# Fitting a helical minibinder to a cyclophilin-like surface

A surface made largely of prolines, glycines and aromatic rings, with aspartates among them, poses a mixed chemical problem. A binder has to lie close against nonpolar groups and exposed backbone while offering partners to any carboxylates it covers. Here that surface belongs to a cyclophilin-like domain-containing protein from Actinomycetes, and the binder is a helical miniprotein of 72 residues. All structures and binding outcomes below come from computation, not from experiment.

Target sequence: MKISITIGGERFSATIQDSAAGRDLVAQLPLTIDMTDHGSVEKTGPLPSPLSLAGQPDGADPEVGDVGYYAPGNDFVLYYGDQSYFPGIVIIGRLDGDAAGRIAGLEGAVTATVDVYAP

Starting binder: MSEEARKRARRSTAGYRFGAERYRARGLSKEEIKAKILAVVDALYSGESLADIRRVIKEGLEDYIDNELFPQ

Predicted complex (target, then binder):
Amino acid sequence: MKISITIGGERFSATIQDSAAGRDLVAQLPLTIDMTDHGSVEKTGPLPSPLSLAGQPDGADPEVGDVGYYAPGNDFVLYYGDQSYFPGIVIIGRLDGDAAGRIAGLEGAVTATVDVYAP
Amino acid sequence: MSEEARKRARRSTAGYRFGAERYRARGLSKEEIKAKILAVVDALYSGESLADIRRVIKEGLEDYIDNELFPQ
Repeated sequence: MKISITIGGERFSATIQDSAAGRDLVAQLPLTIDMTDHGSVEKTGPLPSPLSLAGQPDGADPEVGDVGYYAPGNDFVLYYGDQSYFPGIVIIGRLDGDAAGRIAGLEGAVTATVDVYAP
Repeated sequence: MSEEARKRARRSTAGYRFGAERYRARGLSKEEIKAKILAVVDALYSGESLADIRRVIKEGLEDYIDNELFPQ
């Protein structure tokens, strides 16, 4: 499944896993998410509804370019820096191409528009 | 419960406190935060073999929410 993410006129895309969590995310689109930086490694912001956690481990060690879901906070997450394992993180997809590096360059709080990808 | 299971429970309890803090910052009530956080624990620690770990995590998070996040 492919999604688009638009921030301040910049357009990015991501590939979402065909998991229960990934399908639940896509079912909520389109969304507008107010996102902030955390730990200089991620843009993060709340979803309106939870994602299914079926088949998911108790946490993950996200990589640069991962699209995550922080279950205990119901947050949509775009990883642009490294961090270690953290409980409650679920990996739901990957940013396409050079999106992580470009997202890392976006200063401060942003508003992201997230929708099903359409060329 | 084994020492490995206790370490796992402590790590997850500590990590889930962050989620509770985020909800508090968003203005949710104590009861709303408990409902949301404990549901995540139930989902990620499902199954009979995880019952002890699940219980310990939930007790620790309820204690944190009641006594640290919303002090008397």

Binder helix 1 runs across target Y70, the loop at P72 and G73, and the loop from Y85 to G88. Its arginines pair with target D58 at one end and D75 at the other. Helix 2 covers target L53, Q56, A71 and P72.

Each candidate is made from, and compared with, the best design so far, called the reference. Substitutions always refer to the binder.

## The helix 2 patch and the aspartates

The first candidate is V40I/L44R. In helix 2, V40 rests against target A71 and P72, and L44 against target L53 and Q56. The candidate is predicted to bind far more weakly, and the starting design remains the reference. No reliable placement on the target emerges. A charge on a nonpolar patch or crowding by the larger isoleucine could be responsible.

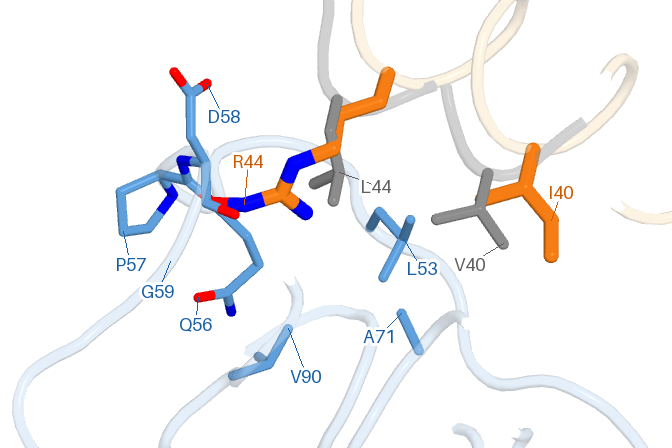
V40I/L44R near target L53, Q56, D58 and A71, with old side chains in gray, new ones in orange and target residues in blue. Throughout, dashed lines are the polar contacts of just the one model drawn; the text counts only contacts that most of the models share.

R8E/R22K alters two helix 1 arginines, which form salt bridges with target D58 and D75, respectively. Predicted binding is much weaker, and the complex is too uncertain to read for contacts. Glutamate would plausibly repel target D58, while lysine keeps its charge but lacks arginine's broad hydrogen-bonding group. The cost cannot be divided between them, and neither is kept.

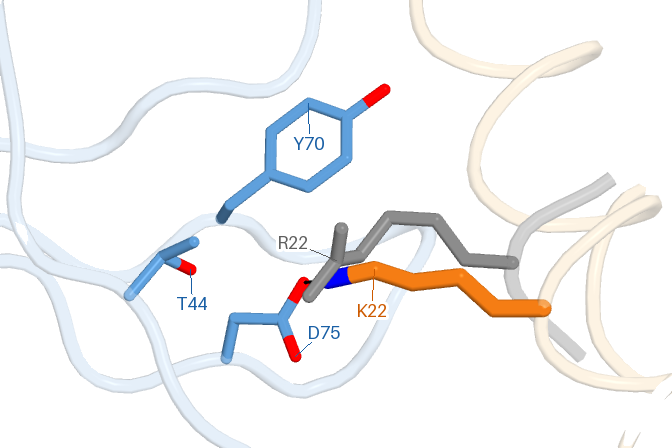
R22K beside target T44, Y70 and D75.

## Helix 1 against the proline loops

Y16M/Y45G replaces two tyrosines. Y16, in helix 1, lies against target P72, P87 and G88, while Y45, in the loop after helix 2, touches and hydrogen-bonds to target D58. The pair underperforms badly in silico and is dropped. The binder finds no dependable orientation, perhaps because both rings supply packing surface and glycine also loosens the loop.

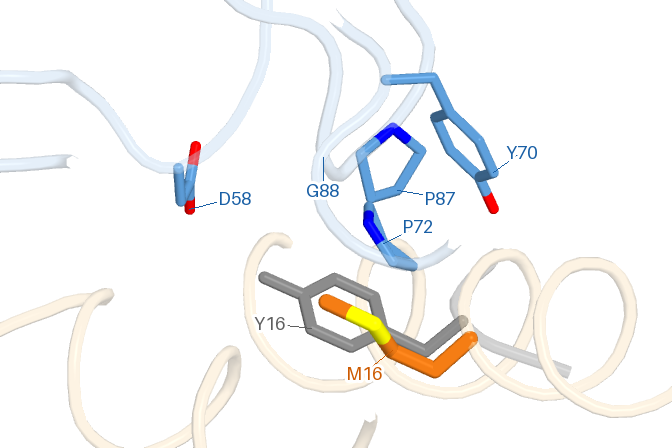
Y16M laid onto the reference pose, near target P72, P87 and G88.

G15I puts a branched side chain on helix 1, where glycine makes a backbone hydrogen bond with target Y70. This single substitution is computed to be strongly unfavorable, so glycine stays. There is no trustworthy bound structure to inspect, but the likely explanation is that the helix passes too close to the target to fit isoleucine.

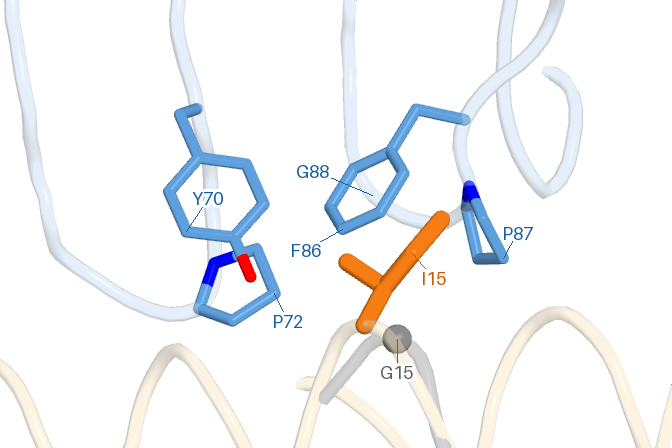
G15I laid onto the reference pose, among target Y70, P72, F86 and P87.

## Behind the binding face

L38F/V56A changes one residue in helix 2 and another in helix 3, neither in steady contact with the target. The candidate is predicted to bind more tightly and becomes the reference. The new residues also make no lasting contact. Elsewhere, binder V40 gains packing against target L53, and binder Y45 loses its hydrogen bond to target D58. Altered packing within the binder may shift helix 2, but the contacts neither explain the gain clearly nor show which substitution matters.

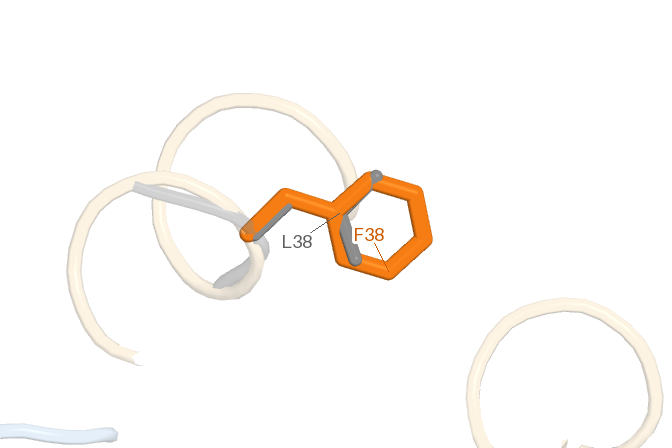
L38F in the binder, with no target residue near enough to draw.

## The aromatic patch and its flanks

R11L/G15W acts on helix 1, where R11 leans on target Y85 and the G15 backbone bonds to target Y70. Predicted binding is far weaker, and the reference stands. In the model, L11 touches target P87 in place of Y85, while W15 keeps the backbone bond and adds contact with target F86 and P87. Added contact evidently need not mean a better fit. The indole may strain the approach of the helix, and losing the arginine may also cost something.

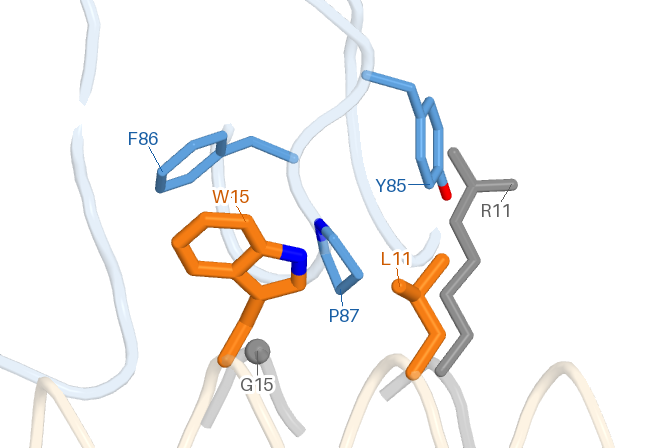
R11L/G15W facing target Y85, F86 and P87.

In R26M/Y45R, the helix 1 arginine being replaced forms a salt bridge with target D75 and a hydrogen bond to the backbone of target G73. The loop tyrosine rests on target D58. The combination is computed to be highly unfavorable and is discarded, with no well-defined complex. Methionine can make neither of R26's polar interactions, and any attraction between R45 and target D58 seems unable to compensate.

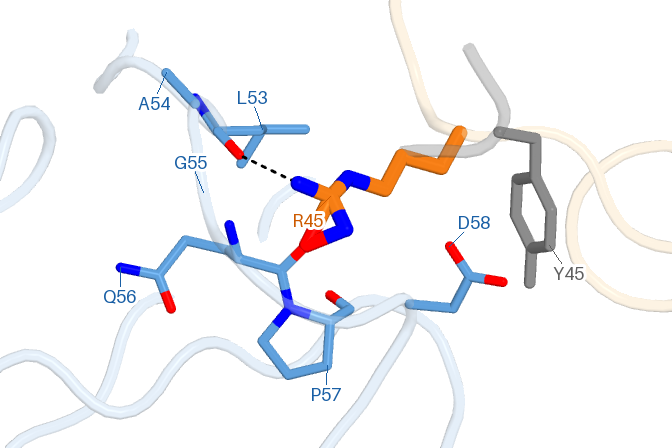
Y45R alongside the target stretch from L53 to D58.

Y23M exchanges a helix 1 ring that covers target P72 and G73 for a flexible thioether. This candidate is predicted to bind much more weakly, so tyrosine is retained. M23 only grazes the same residues. A flat ring probably suits the proline and the exposed glycine backbone better than a narrow chain does.

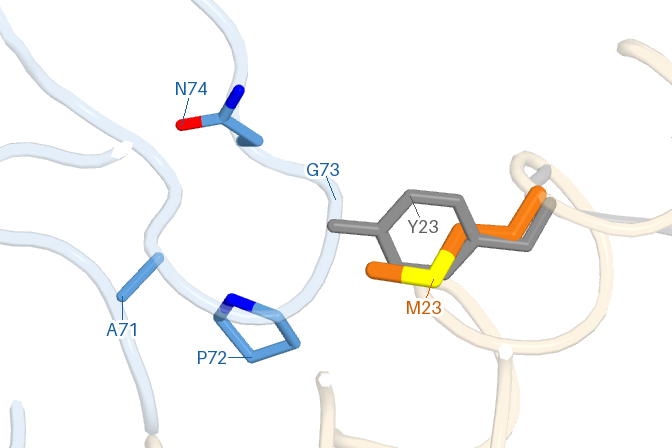
Y23M at target A71, P72, G73 and N74.

Y16I/F18L makes two helix 1 aromatics aliphatic. Y16 contacts target P72, P87 and G88, and F18 contacts target H38 and Y70. The candidate underperforms by a wide margin in silico and is set aside. Its position on the target is unresolved. Isoleucine may fail to span the two proline loops, though a contribution from leucine cannot be excluded.

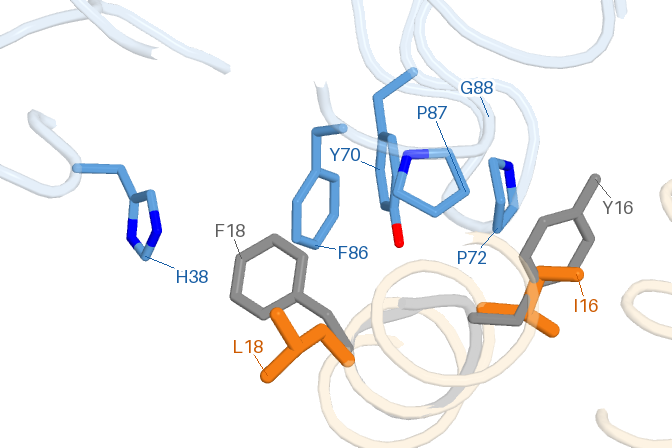
Y16I/F18L laid onto the reference pose, near target H38, Y70, P72 and P87.

## Around target L53 and D58

L44H/Y45N brings polar side chains to the end of helix 2 and the following loop. In the reference, L44 touches target L53, Q56 and D58, and Y45 touches target D58. Predicted binding is much weaker, and both substitutions are dropped.

H44 meets target L53, D58 and G88 and hydrogen-bonds to the backbone of target P57, while N45 hardly reaches target D58. Binder R11 gains a salt bridge to that aspartate, but binder Y16 loses target P87 and binder V40 loses target L53. The new polar bonds apparently do not repay the lost nonpolar packing.

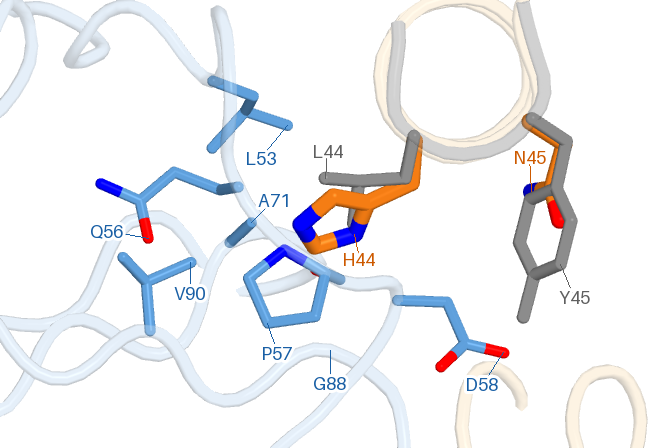
L44H/Y45N near target L53, P57, D58 and G88.

## Between target Y70, P72 and P87

F18N/Y23L removes the helix 1 rings that cover target H38 and Y70 (F18) and target P72 and G73 (Y23). The pair is computed to be very unfavorable, leaving the reference unchanged. N18 only brushes target Y70 and F86, and L23 scarcely meets target P72 and G73. Binder R22 picks up target Y70, while binder Y16 loses target P87. Leucine's poor reach echoes Y23M, and asparagine is probably ill suited to an aromatic patch.

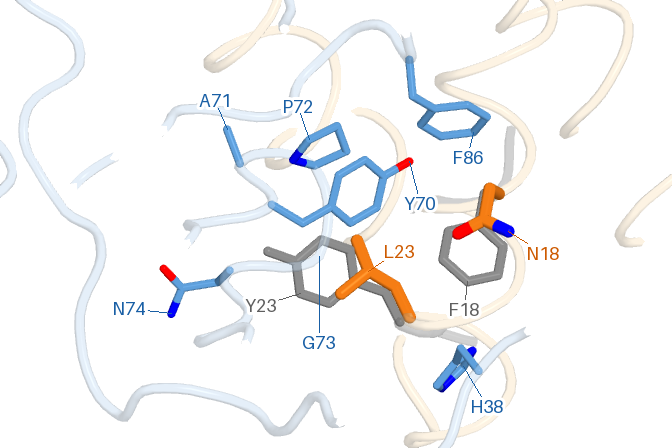
F18N/Y23L with target H38, Y70, P72, G73 and F86.

G15L/I37W enlarges the glycine that bonds to target Y70 and a helix 2 isoleucine that touches target P72. The candidate is predicted to bind far more weakly and is not kept. No credible docked arrangement appears. Crowding at position 15 would agree with G15I, although tryptophan could be an obstacle too.

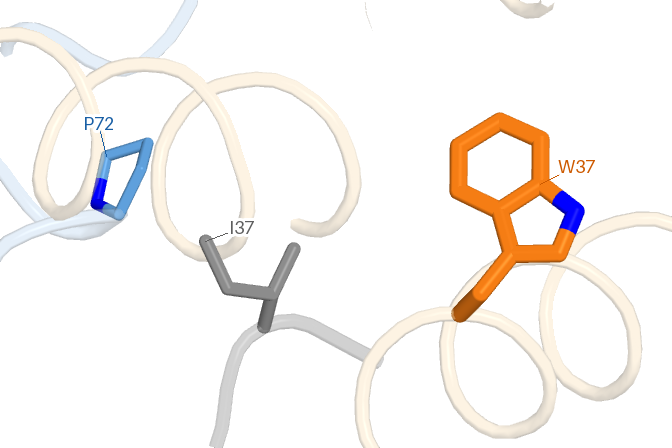
I37W laid onto the reference pose, next to target P72.

G15A adds a methyl group to that same glycine, whose contact is the backbone bond to target Y70. It outperforms the reference in silico and is carried forward. A15 preserves the bond and nestles against target F86 and P87, and binder R11 also gains contact with target P87. Since the candidates with isoleucine, leucine or tryptophan here all fare poorly, the space appears to suit only a small group. Alanine's greater helix propensity may help as well.

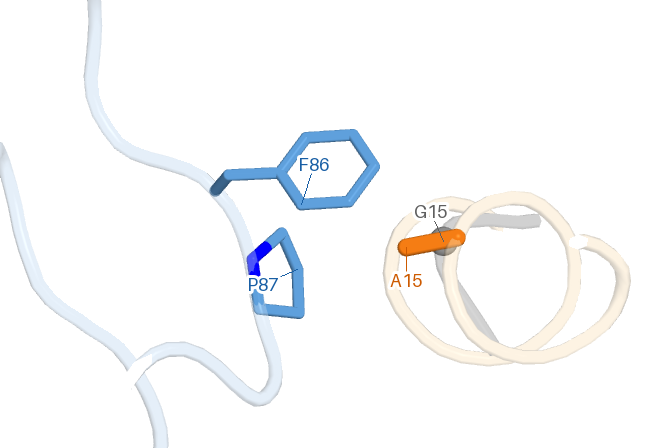
G15A beside target F86 and P87.

S12A/F18I changes two helix 1 residues, with S12 touching target P87 and F18 lying on target H38 and Y70. Predicted binding is stronger, making this the new reference. A12 has only marginal contact with target P87. I18 keeps target Y70 and trades H38 for F86, and binder V40 loses target P72.

Isoleucine may fit well between the two target rings, or alanine may stabilize the helix, but neither is tested alone. The earlier leucine and asparagine at position 18 each came with the loss of a tyrosine, so they give no clean comparison.

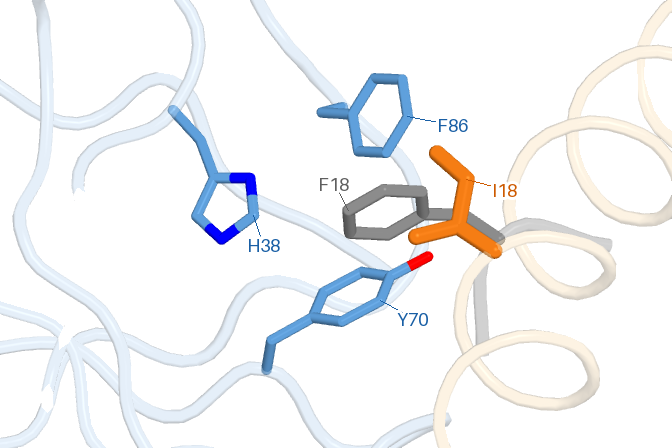
F18I among target H38, Y70 and F86.

Y16N/A43L shrinks the helix 1 tyrosine that spans target P72 and P87 and enlarges a helix 2 alanine on target L53. The candidate underperforms severely in silico and is discarded. N16 reaches only target P72, while L43 stays on target L53. Along helix 2, I37 gains target P72, V40 loses target L53, and L44 shifts from target Q56 to D58. Loss of the bridging ring is a plausible cause, consistent with the methionine and isoleucine candidates at position 16, though each carries a second substitution.

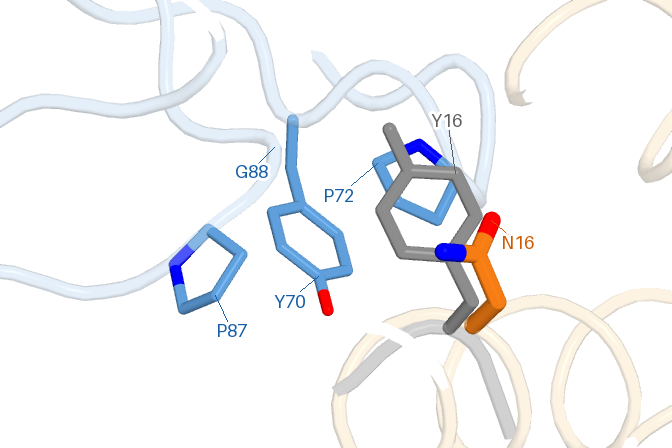
Y16N near target Y70, P72, P87 and G88.

## The target Y70 strand and D58 loop

G19T/Y45R alters a helix 1 glycine that skims target Y70, P72 and G73, along with the loop tyrosine on target D58. Binding is predicted to be far weaker, and the reference holds. The model gives no reliable interface. Threonine may not fit where the helix runs close to the target, and Y45R, shared with an earlier unfavorable pair, is also suspect.

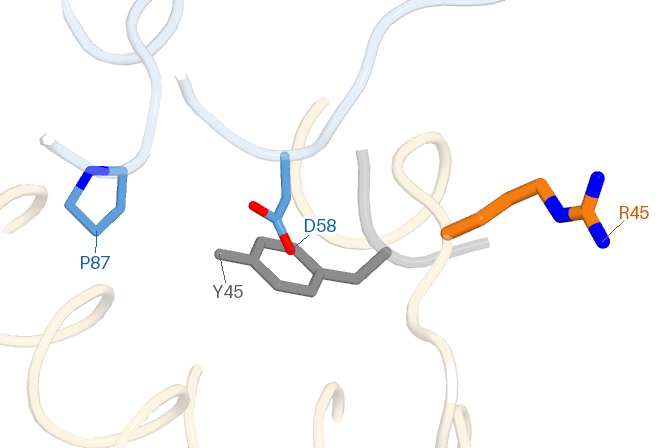
Y45R laid onto the reference pose, with target D58 and P87.

R26I/L44K removes a charge from helix 1 and adds one to helix 2. R26 touches target P46 and bonds to target G73 and D75, while L44 covers target L53 and Q56. The pair is computed to be strongly unfavorable and is not adopted. The bound geometry is uncertain, but isoleucine cannot replace arginine's polar bonds, and lysine probably matches the nonpolar patch poorly.

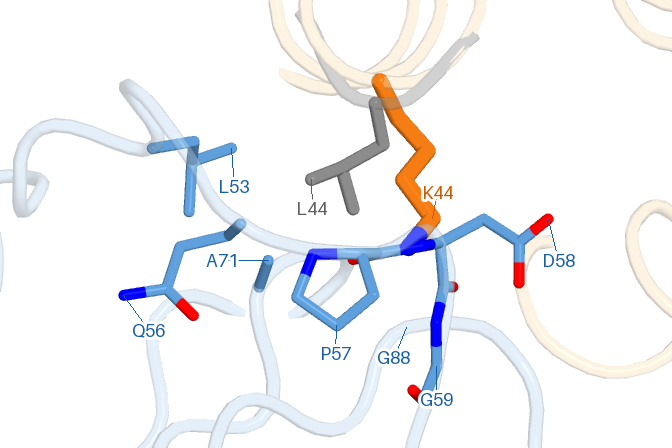
L44K laid onto the reference pose, near target L53, Q56, P57 and D58.

## What the target favors

The best design carries S12A/G15A/F18I/L38F/V56A. It is predicted to bind far more tightly than the starting design, and its interface is modelled with confidence.

Final binder: MSEEARKRARRATAAYRIGAERYRARGLSKEEIKAKIFAVVDALYSGESLADIRRAIKEGLEDYIDNELFPQ

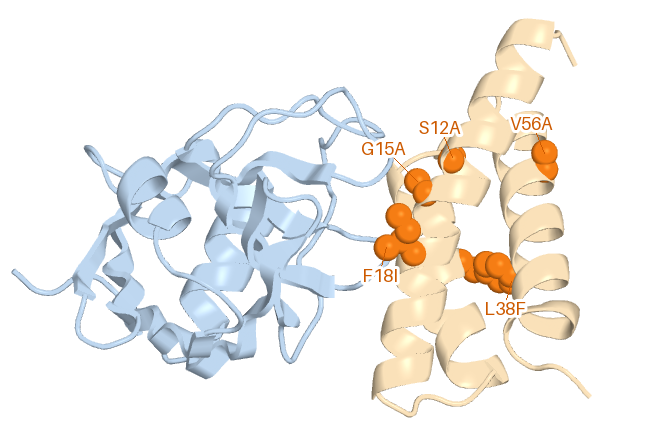
The whole final complex, with the target in pale blue, the binder in pale orange and side chains that differ from the start as orange spheres.

The predictions favor a closely fitted nonpolar center on helix 1. The clearest evidence, from single substitutions, supports alanine at binder position 15 against target F86 and P87, and a tyrosine ring at 23 over target G73. Paired substitutions suggest keeping Y16 across target P72 and P87, and show that isoleucine at 18 can serve against target Y70 and F86.

Around that center, the favored design pairs binder R8 with target D58 and binder R22 and R26 with target D75, while binder R11 rests on target Y85. Nonpolar V40, A43 and L44 on helix 2 surround target L53, and binder Y45 lies on target D58. Positions without direct contact also deserve attention, as L38F/V56A shows.

The predictions argue against bulk at binder position 15 and against giving up the ring at 23. With less certainty about each individual substitution, they also disfavor replacing the aspartate-binding arginines, removing the tyrosines at 16 and 45, enlarging G19, and putting a polar or charged side chain at 44.